# A minibinder against the methionine sulfoxide reductase MsrB

The target was peptide methionine sulfoxide reductase MsrB from Methylibium petroleiphilum: MSSTDDKPRKVQKTEAEWRAQLDPMQFEVTRHGATERAFTGKYADHWQEGVYHCVGCNAPLFDSGTKFDAGCGWPSYFQPLRGEIIDRVVDRSHGMVRVEVRCQDCGAHLGHVFPDGPEPTGERYCINSASLGFEPRK

The starting design was an 81-residue minibinder: MELTPELRRKAERVVEEAKREFPEVRYARAYEHGDKLVIFARIENGKAVAVDALKLKAQFIGDKNSPILRRIRDFIVEKLR

The two are predicted to dock like this:
């Protein structure tokens, strides 16, 4: 949840610039760590082939092939396109210890990664749809 | 069983055979992660089976009672033997 203001990022914009680019839900989720309501996001039940990218900076994050039905109400993936595009931060909020995941390039809050995912990785990246855009594959 | 170049090639063939045999398969791929080789096959709505090619064990995702996923699992396991 915490700010990314102490890390150098490839893409840096002011709060005003992000607010002008992003709709209110996208802004609150990506810049302030809000979580969209389960089962409401545009990608929660979305299975088209393609690439999910950061809504803020367009960095490619997840291939549709790694998406799976976790039953949790958010888009879920068992691995990112590249390990280094995901910034992992320990999150102790809400009386829990979780691992927050952020876009490495722009610091956008994406969601969390959990160790209860399927093979091959055993990981579940539980991601807000509001943090993602989608590019269909032909 | 050991992770060998031969098993990798076999897993790739099994992926292609599964896609031909089961039109319901929307996506399938062999994945390596650490010392594991896993055939992941997904049908509609994110339901899937992941087969460990070394241990010949399967994990069902999204629907543990799917008859089609069980048939896909059986096909993959038999082809890997």
């Amino acid at each position: 949840m915490s700010s990314t203001d102490d890390k150098p990022r490839k893409v840096q914009k002011t709060e005003a610039e992000w607010r002008a680019q992003l709709d209110p839900m996208q802004f609150e989720v990506t810049r302030h760590g809000a979580t969209e309501r389960a089962f409401t996001g545009k990608y929660a039940d979305h299975w088209q082939e393609g690439v999910y990218h950061c809504v803020g900076c367009n960095a490619p994050l997840f291939d549709s092939g790694t998406k799976f039905d976790a039953g949790c109400g958010w888009p879920s993936y068992f691995q990112p396109l590249r390990g280094e595009i995901i910034d992992r931060v320990v999150d102790r909020s809400h009386g829990m210890v979780r691992v927050e995941v952020r876009c490495q390039d722009c610091g956008a809050h994406l969601g969390h990664v959990f160790p209860d995912g399927p093979e091959p990785t055993g990981e579940r990246y539980c991601i807000n749809s509001a943090s993602l855009g989608f590019e269909p594959r032909k | 069983m050991e992770l060998t170049p031969e098993l990798r090639r076999k897993a790739e063939r099994v992926v292609e055979e599964a896609k031909r045999e089961f039109p319901e398969v929307r996506y399938a791929r062999a994945y390596e992660h650490g010392d594991k080789l896993v055939i992941f096959a997904r049908i509609e709505n994110g339901k899937a089976v992941a087969v460990d090619a070394l241990k010949l064990k399967a994990q069902f995702i999204g629907d543990k009672n799917s008859p089609i996923l069980r048939r896909i699992r059986d096909f993959i396991v038999e082809k890997l033997r």

The site on the target consisted mostly of loops. It included a short helical stretch from Ser64 to Thr66, the adjoining Lys67 to Asp69, the rings of Trp47 and Phe78, and a loop running from Pro118 to Thr121. The binder met this surface with four β-strands.

All structures and binding effects described here were computed rather than measured. Each step added mutations to the baseline, meaning the best design up to that point.

## The binder's sheet and the loop at position 45

Step 1 gave the N45G+D52N variant, which was predicted to bind far more tightly than the starting design. Binder Asp52 had sat close to the like charge of target Glu119, whereas Asn52 was neutral and made no steady contact. In the binder's loop, Asn45 had grazed target Asp45, Trp47 and Asp69, and Gly45 still brushed the last two. Relief of repulsion was a plausible cause, though glycine may also have eased the turn. Both mutations were kept.

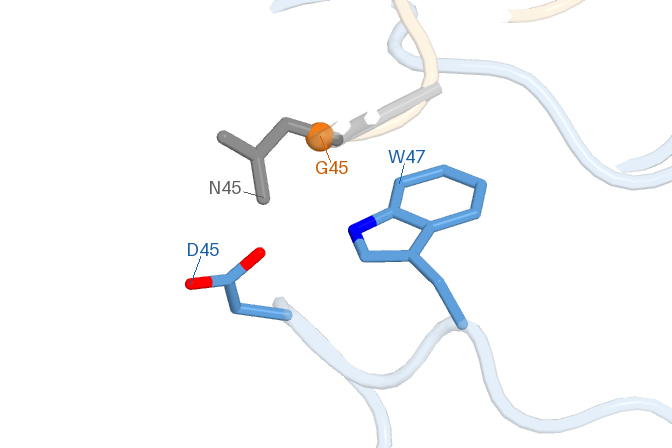
N45G beside target Asp45 and Trp47, with the old side chain in gray, the new residue in orange and target residues in blue. Dashes in these pictures mark polar contacts in a single prediction; a bond that most other predictions lack is treated as absent in the text.

In step 2, F40Y+G45V was probably a far weaker binder than the baseline, and was dropped. Binder Phe40 had rested against target Phe78, but the variant could not be placed reliably. A hydroxyl in that nonpolar contact or a branched residue in the loop could have been responsible.

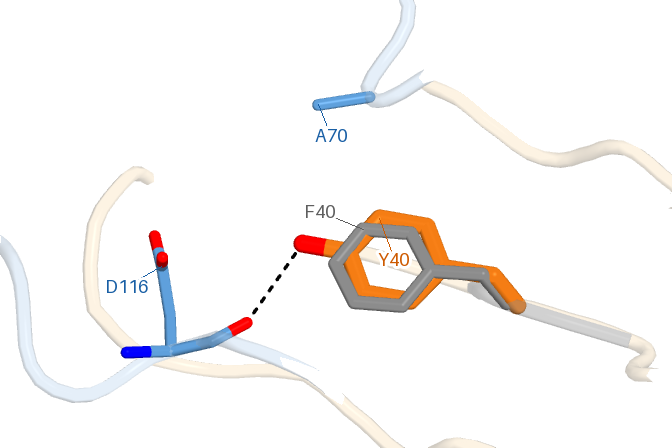
F40Y with target Ala70 and Asp116, the old binder superposed on the new pose.

Once H33F+Q59Y was introduced in step 3, predicted binding became much weaker, and the baseline stood. Binder His33 had lain against target Pro120 and Thr121, while binder Gln59 had touched target Pro118 and hydrogen-bonded to the Glu119 backbone. No dependable pose emerged, so it was only an inference that the larger rings fitted this target loop poorly.

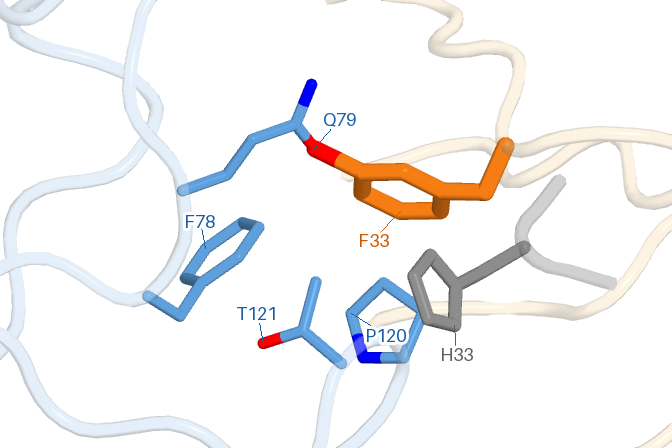
H33F with target Phe78, Gln79, Pro120 and Thr121.

With Y27H+Y31F, in step 4, the binder was expected to grip more tightly than the baseline. Binder His27 kept the tyrosine's contact with target Gly65 and added a hydrogen bond to its backbone, while binder Arg42 lost its own bond there. Binder Phe31 covered target Thr66, Phe78 and Pro120 as Tyr31 had. The new bond suggested that the compact, polar imidazole suited this spot, but neither mutation was tested alone. Both were carried forward.

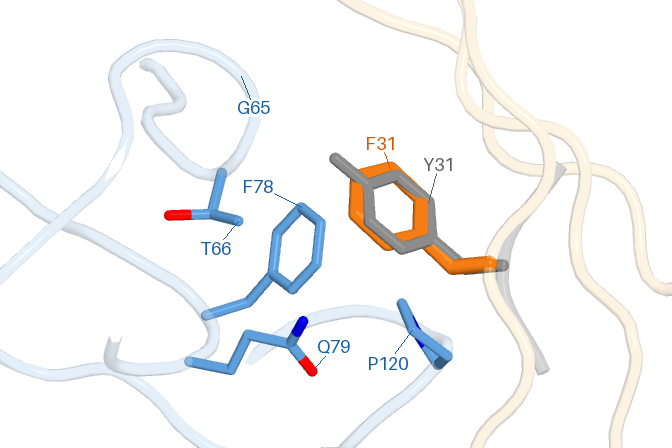
Y31F with target Gly65, Thr66, Phe78, Gln79 and Pro120.

## Strands 1 and 2 and the adjoining loop

The H33L+K36V variant of step 5 was predicted to bind far less tightly than the baseline, and was discarded. Binder Leu33 preserved the histidine's contacts with target Pro120 and Thr121. Binder Val36 also reached Pro120, but the salt bridge from Lys36 to target Glu119 was gone. Losing that charge pair was the likeliest explanation, although leucine may have been an imperfect substitute for histidine too.

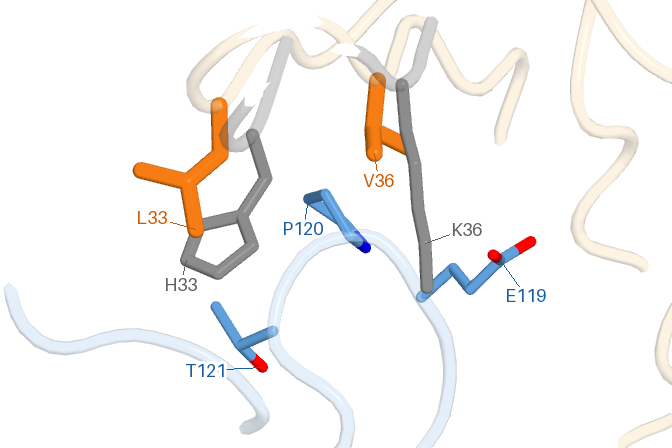
H33L+K36V with target Glu119, Pro120 and Thr121.

Against the baseline, K36L+V38I in step 6 was probably much the weaker binder, and it was not kept. Its position on the target was uncertain. Leucine could not have replaced the salt bridge from binder Lys36 to target Glu119, and isoleucine may have crowded the place where binder Val38 had met target Glu119 and Pro120.

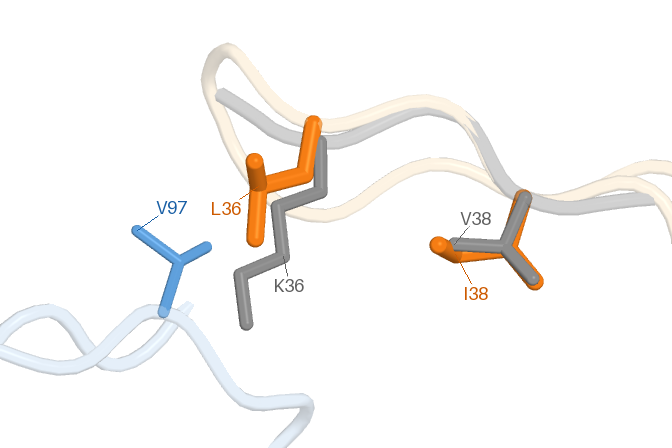
K36L+V38I with target Val97, the old binder superposed on the new pose.

When step 7 introduced H33T+G45F, the design became a far weaker binder in the prediction, leaving the baseline unchanged. There was no trustworthy complex to inspect. Binder Thr33 may have been too short to cover target Pro120 and Thr121, or binder Phe45 too bulky where glycine had skimmed target Trp47 and Asp69.

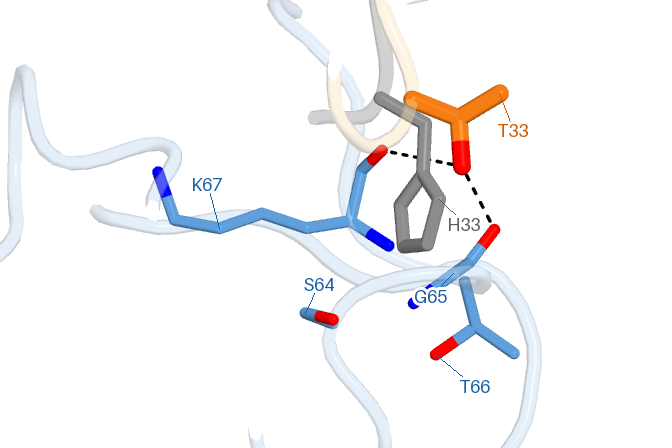
H33T with target Ser64, Gly65, Thr66 and Lys67, the old binder superposed on the new pose.

Step 8 made F40Y+G45Y, and the computed grip was far looser than the baseline's. This variant also lacked a reliable pose and was set aside. Like step 2, it altered both the binder's loop glycine and its ring against target Phe78, so the two effects remained entangled.

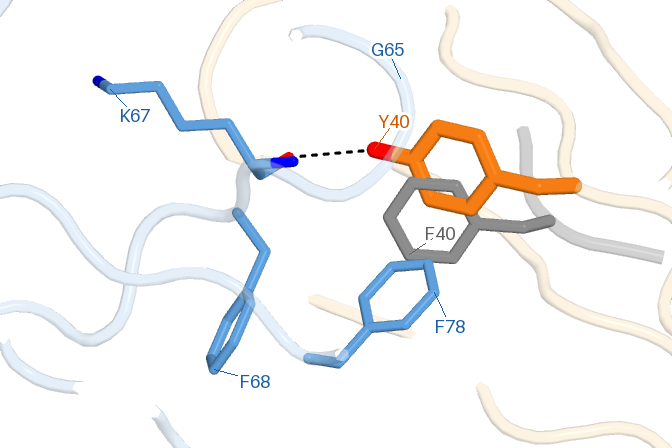
F40Y with target Gly65, Lys67, Phe68 and Phe78.

## Around target Phe68, Asp69 and Phe78

In step 9, the V15A+I61V variant was expected to bind about as well as the baseline, which was retained. Position 15, in the binder's first helix, made no steady target contact with either side chain. Binder Ile61 had spanned target Phe68 and Pro118, and the shorter valine reached only Phe68. Elsewhere, binder Lys36 gained contact with target Pro120, and binder Lys47 lost a salt bridge to target Asp69. These changes were apparently minor or offset one another.

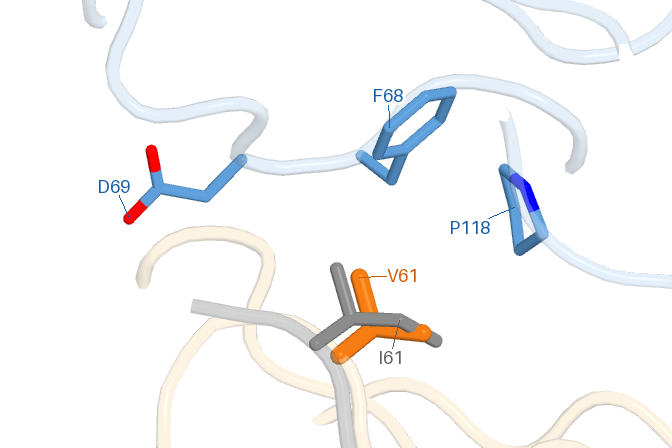
I61V with target Phe68, Asp69 and Pro118.

Step 10's F31Y+R42V was probably about as good a binder as the baseline, and did not replace it. Binder Arg42 had leaned on target Trp47 and hydrogen-bonded to the backbone of Ser64 and Lys67, whereas valine merely grazed target Gly65. Binder Tyr31 held target Thr66 and Phe78 but not Pro120, and binder Phe40 picked up target Pro118. The contacts did not readily explain the tie: either the arginine mattered less than it appeared to, or the other changes compensated.

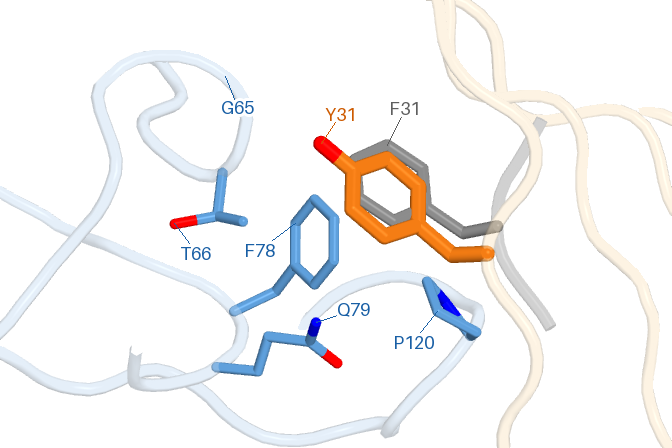
F31Y with target Gly65, Thr66, Phe78, Gln79 and Pro120.

Once F40T+G46N went in at step 11, modelled binding became far weaker, and the pair was dropped. No convincing pose remained. Threonine offered much less surface than binder Phe40 had presented to target Phe78. Binder Gly46 had made a backbone-to-backbone hydrogen bond with target Asp69, a close approach that a side chain might obstruct.

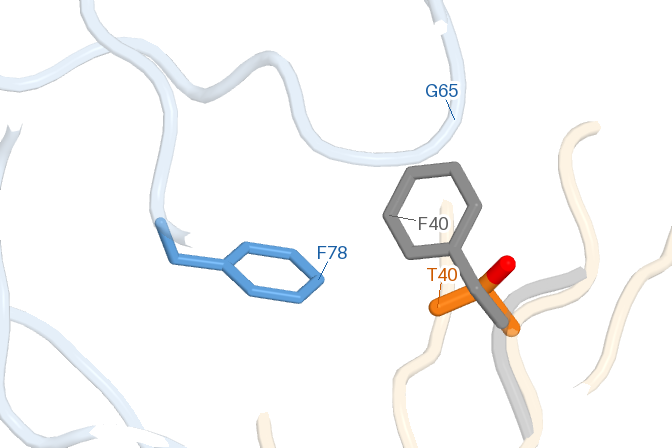
F40T with target Gly65 and Phe78, the old binder superposed on the new pose.

With F40S+G46V, in step 12, the binder was predicted to hold on far more loosely than the baseline, which again stood. The placement was once more unreliable. Small, polar serine probably could not replace the ring against target Phe78, and branched valine may have disturbed the backbone pairing with target Asp69. Either could have sufficed.

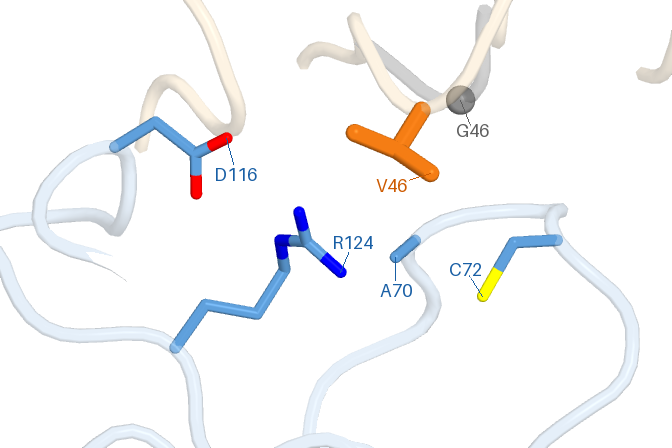
G46V with target Ala70, Cys72, Asp116 and Arg124, the old binder superposed on the new pose.

## Around target Gly65 and Glu119

The F31Y+A50S variant in step 13 was predicted to bind more tightly than the baseline. Binder Ala50 had only brushed target Glu119, but serine hydrogen-bonded to its backbone. Binder Tyr31 kept the ring contacts with target Thr66, Phe78 and Pro120 and added a bond to the Gly65 backbone. Binder Arg42 also regained its bond to Gly65, and binder Lys36 settled against target Pro120. Both new hydroxyls seemed to have found backbone partners, though their contributions could not be separated. The pair joined the baseline.

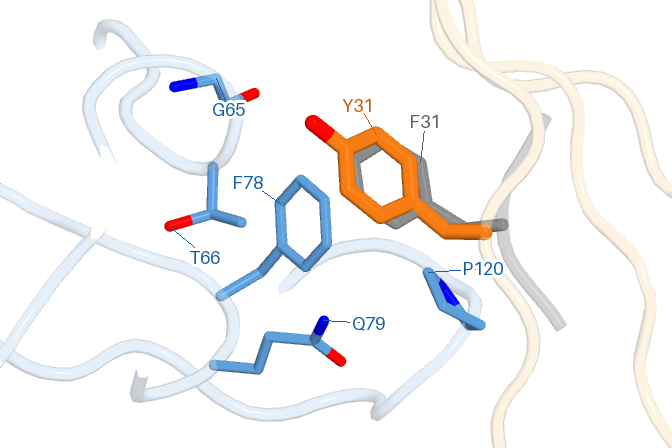
F31Y with target Gly65, Thr66, Phe78, Gln79 and Pro120.

Compared with this baseline, G45W+I61V in step 14 was probably a far weaker binder, and was rejected. It yielded no credible pose. Since I61V had been tolerated in step 9, albeit in another background, suspicion fell on the tryptophan, perhaps too large for the binder's loop beside target Trp47 and Asp69.

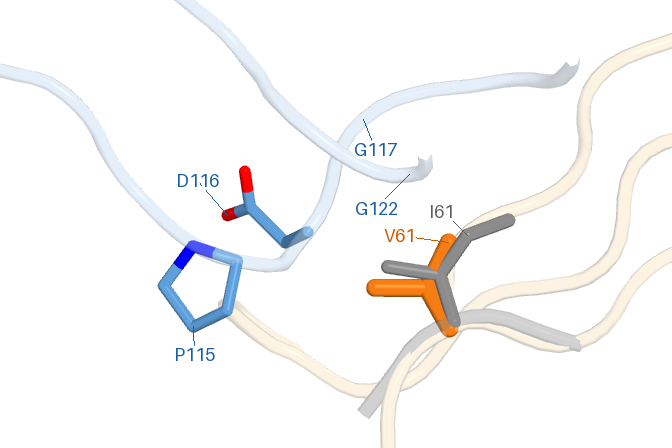
I61V with target Pro115, Asp116, Gly117 and Gly122, the old binder superposed on the new pose.

After step 15 introduced V15A+R26K, the design became a slightly tighter binder by computation, and both mutations stayed. Binder position 15 still had no steady target contact, and binder Lys26 skimmed target Glu49 as arginine had. Binder Lys36 gained packing against target Glu119, while binder Gln59 lost its contact with target Pro118. None of this clearly explained the small gain.

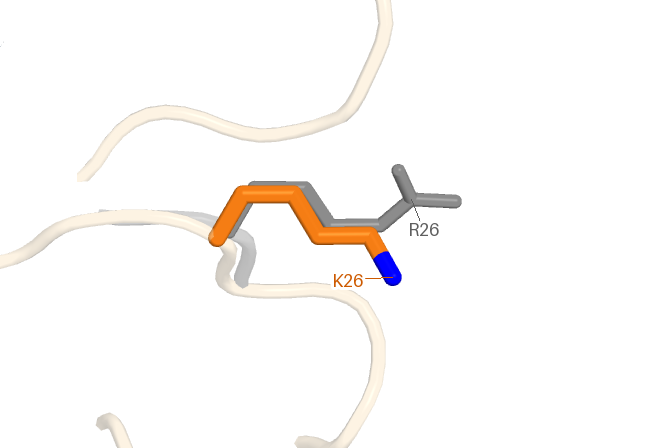
R26K, with no target residue near enough to be drawn.

Once H27A+N52K was made in step 16, the expected grip was looser than the baseline's, and the pair was not kept. Binder Ala27 lost the histidine's packing and hydrogen bond at target Gly65 and only grazed target Glu49. Binder Asn52 had by now formed a hydrogen bond to target Glu119, whereas lysine lay against that residue without forming a salt bridge. Binder Arg42 traded its Gly65 bond for a salt bridge with target Glu49, and binder Phe40 and Gln59 gained contact with target Pro118. The lost hydrogen bonds seemed to outweigh those additions.

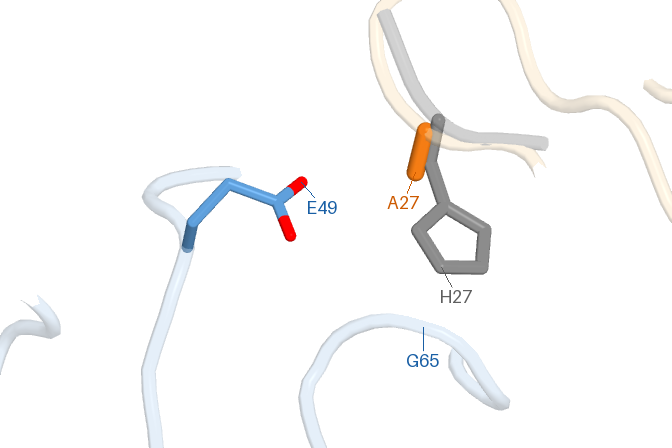
H27A with target Glu49 and Gly65.

## The interface as a whole

The best design overall came from step 15: MELTPELRRKAERVAEEAKREFPEVKHARAYEHGDKLVIFARIEGGKAVSVNALKLKAQFIGDKNSPILRRIRDFIVEKLR

It differed from the start by V15A+R26K+Y27H+N45G+A50S+D52N and was predicted to bind far more tightly, through a confidently modelled interface.

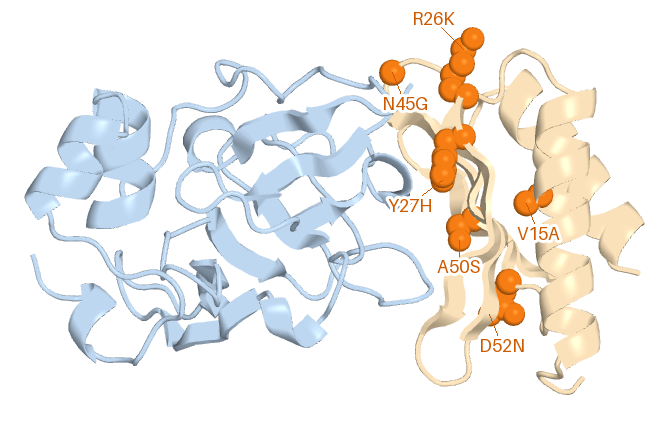
The final complex, with the target in pale blue, the binder in pale orange and side chains that differ from the start as orange spheres.

The predictions favored a binder that complemented target Glu119, with Lys36 supplying a salt bridge, neutral Asn52 a hydrogen bond, and Ser50 and Gln59 bonds to its backbone. Alongside, they favored rings at binder Tyr31, His33 and Phe40 and a compact aliphatic side chain at Val38, together covering target Phe78 and Pro120. Binder His27 offered a polar ring to the backbone of target Gly65, and glycines at binder positions 45 and 46 appeared to let the chain approach target Asp69.

There was some latitude in the binder: position 31 accepted phenylalanine or tyrosine, and variants with valine at 42 or 61 could match their baseline. Because mutations always came in pairs, the cautions for single positions remained inferences. The predictions argued against removing the positive charge at 36, placing a charge at 52, trimming His27 to alanine, replacing His33 or Phe40, and adding bulk at 45 or 46.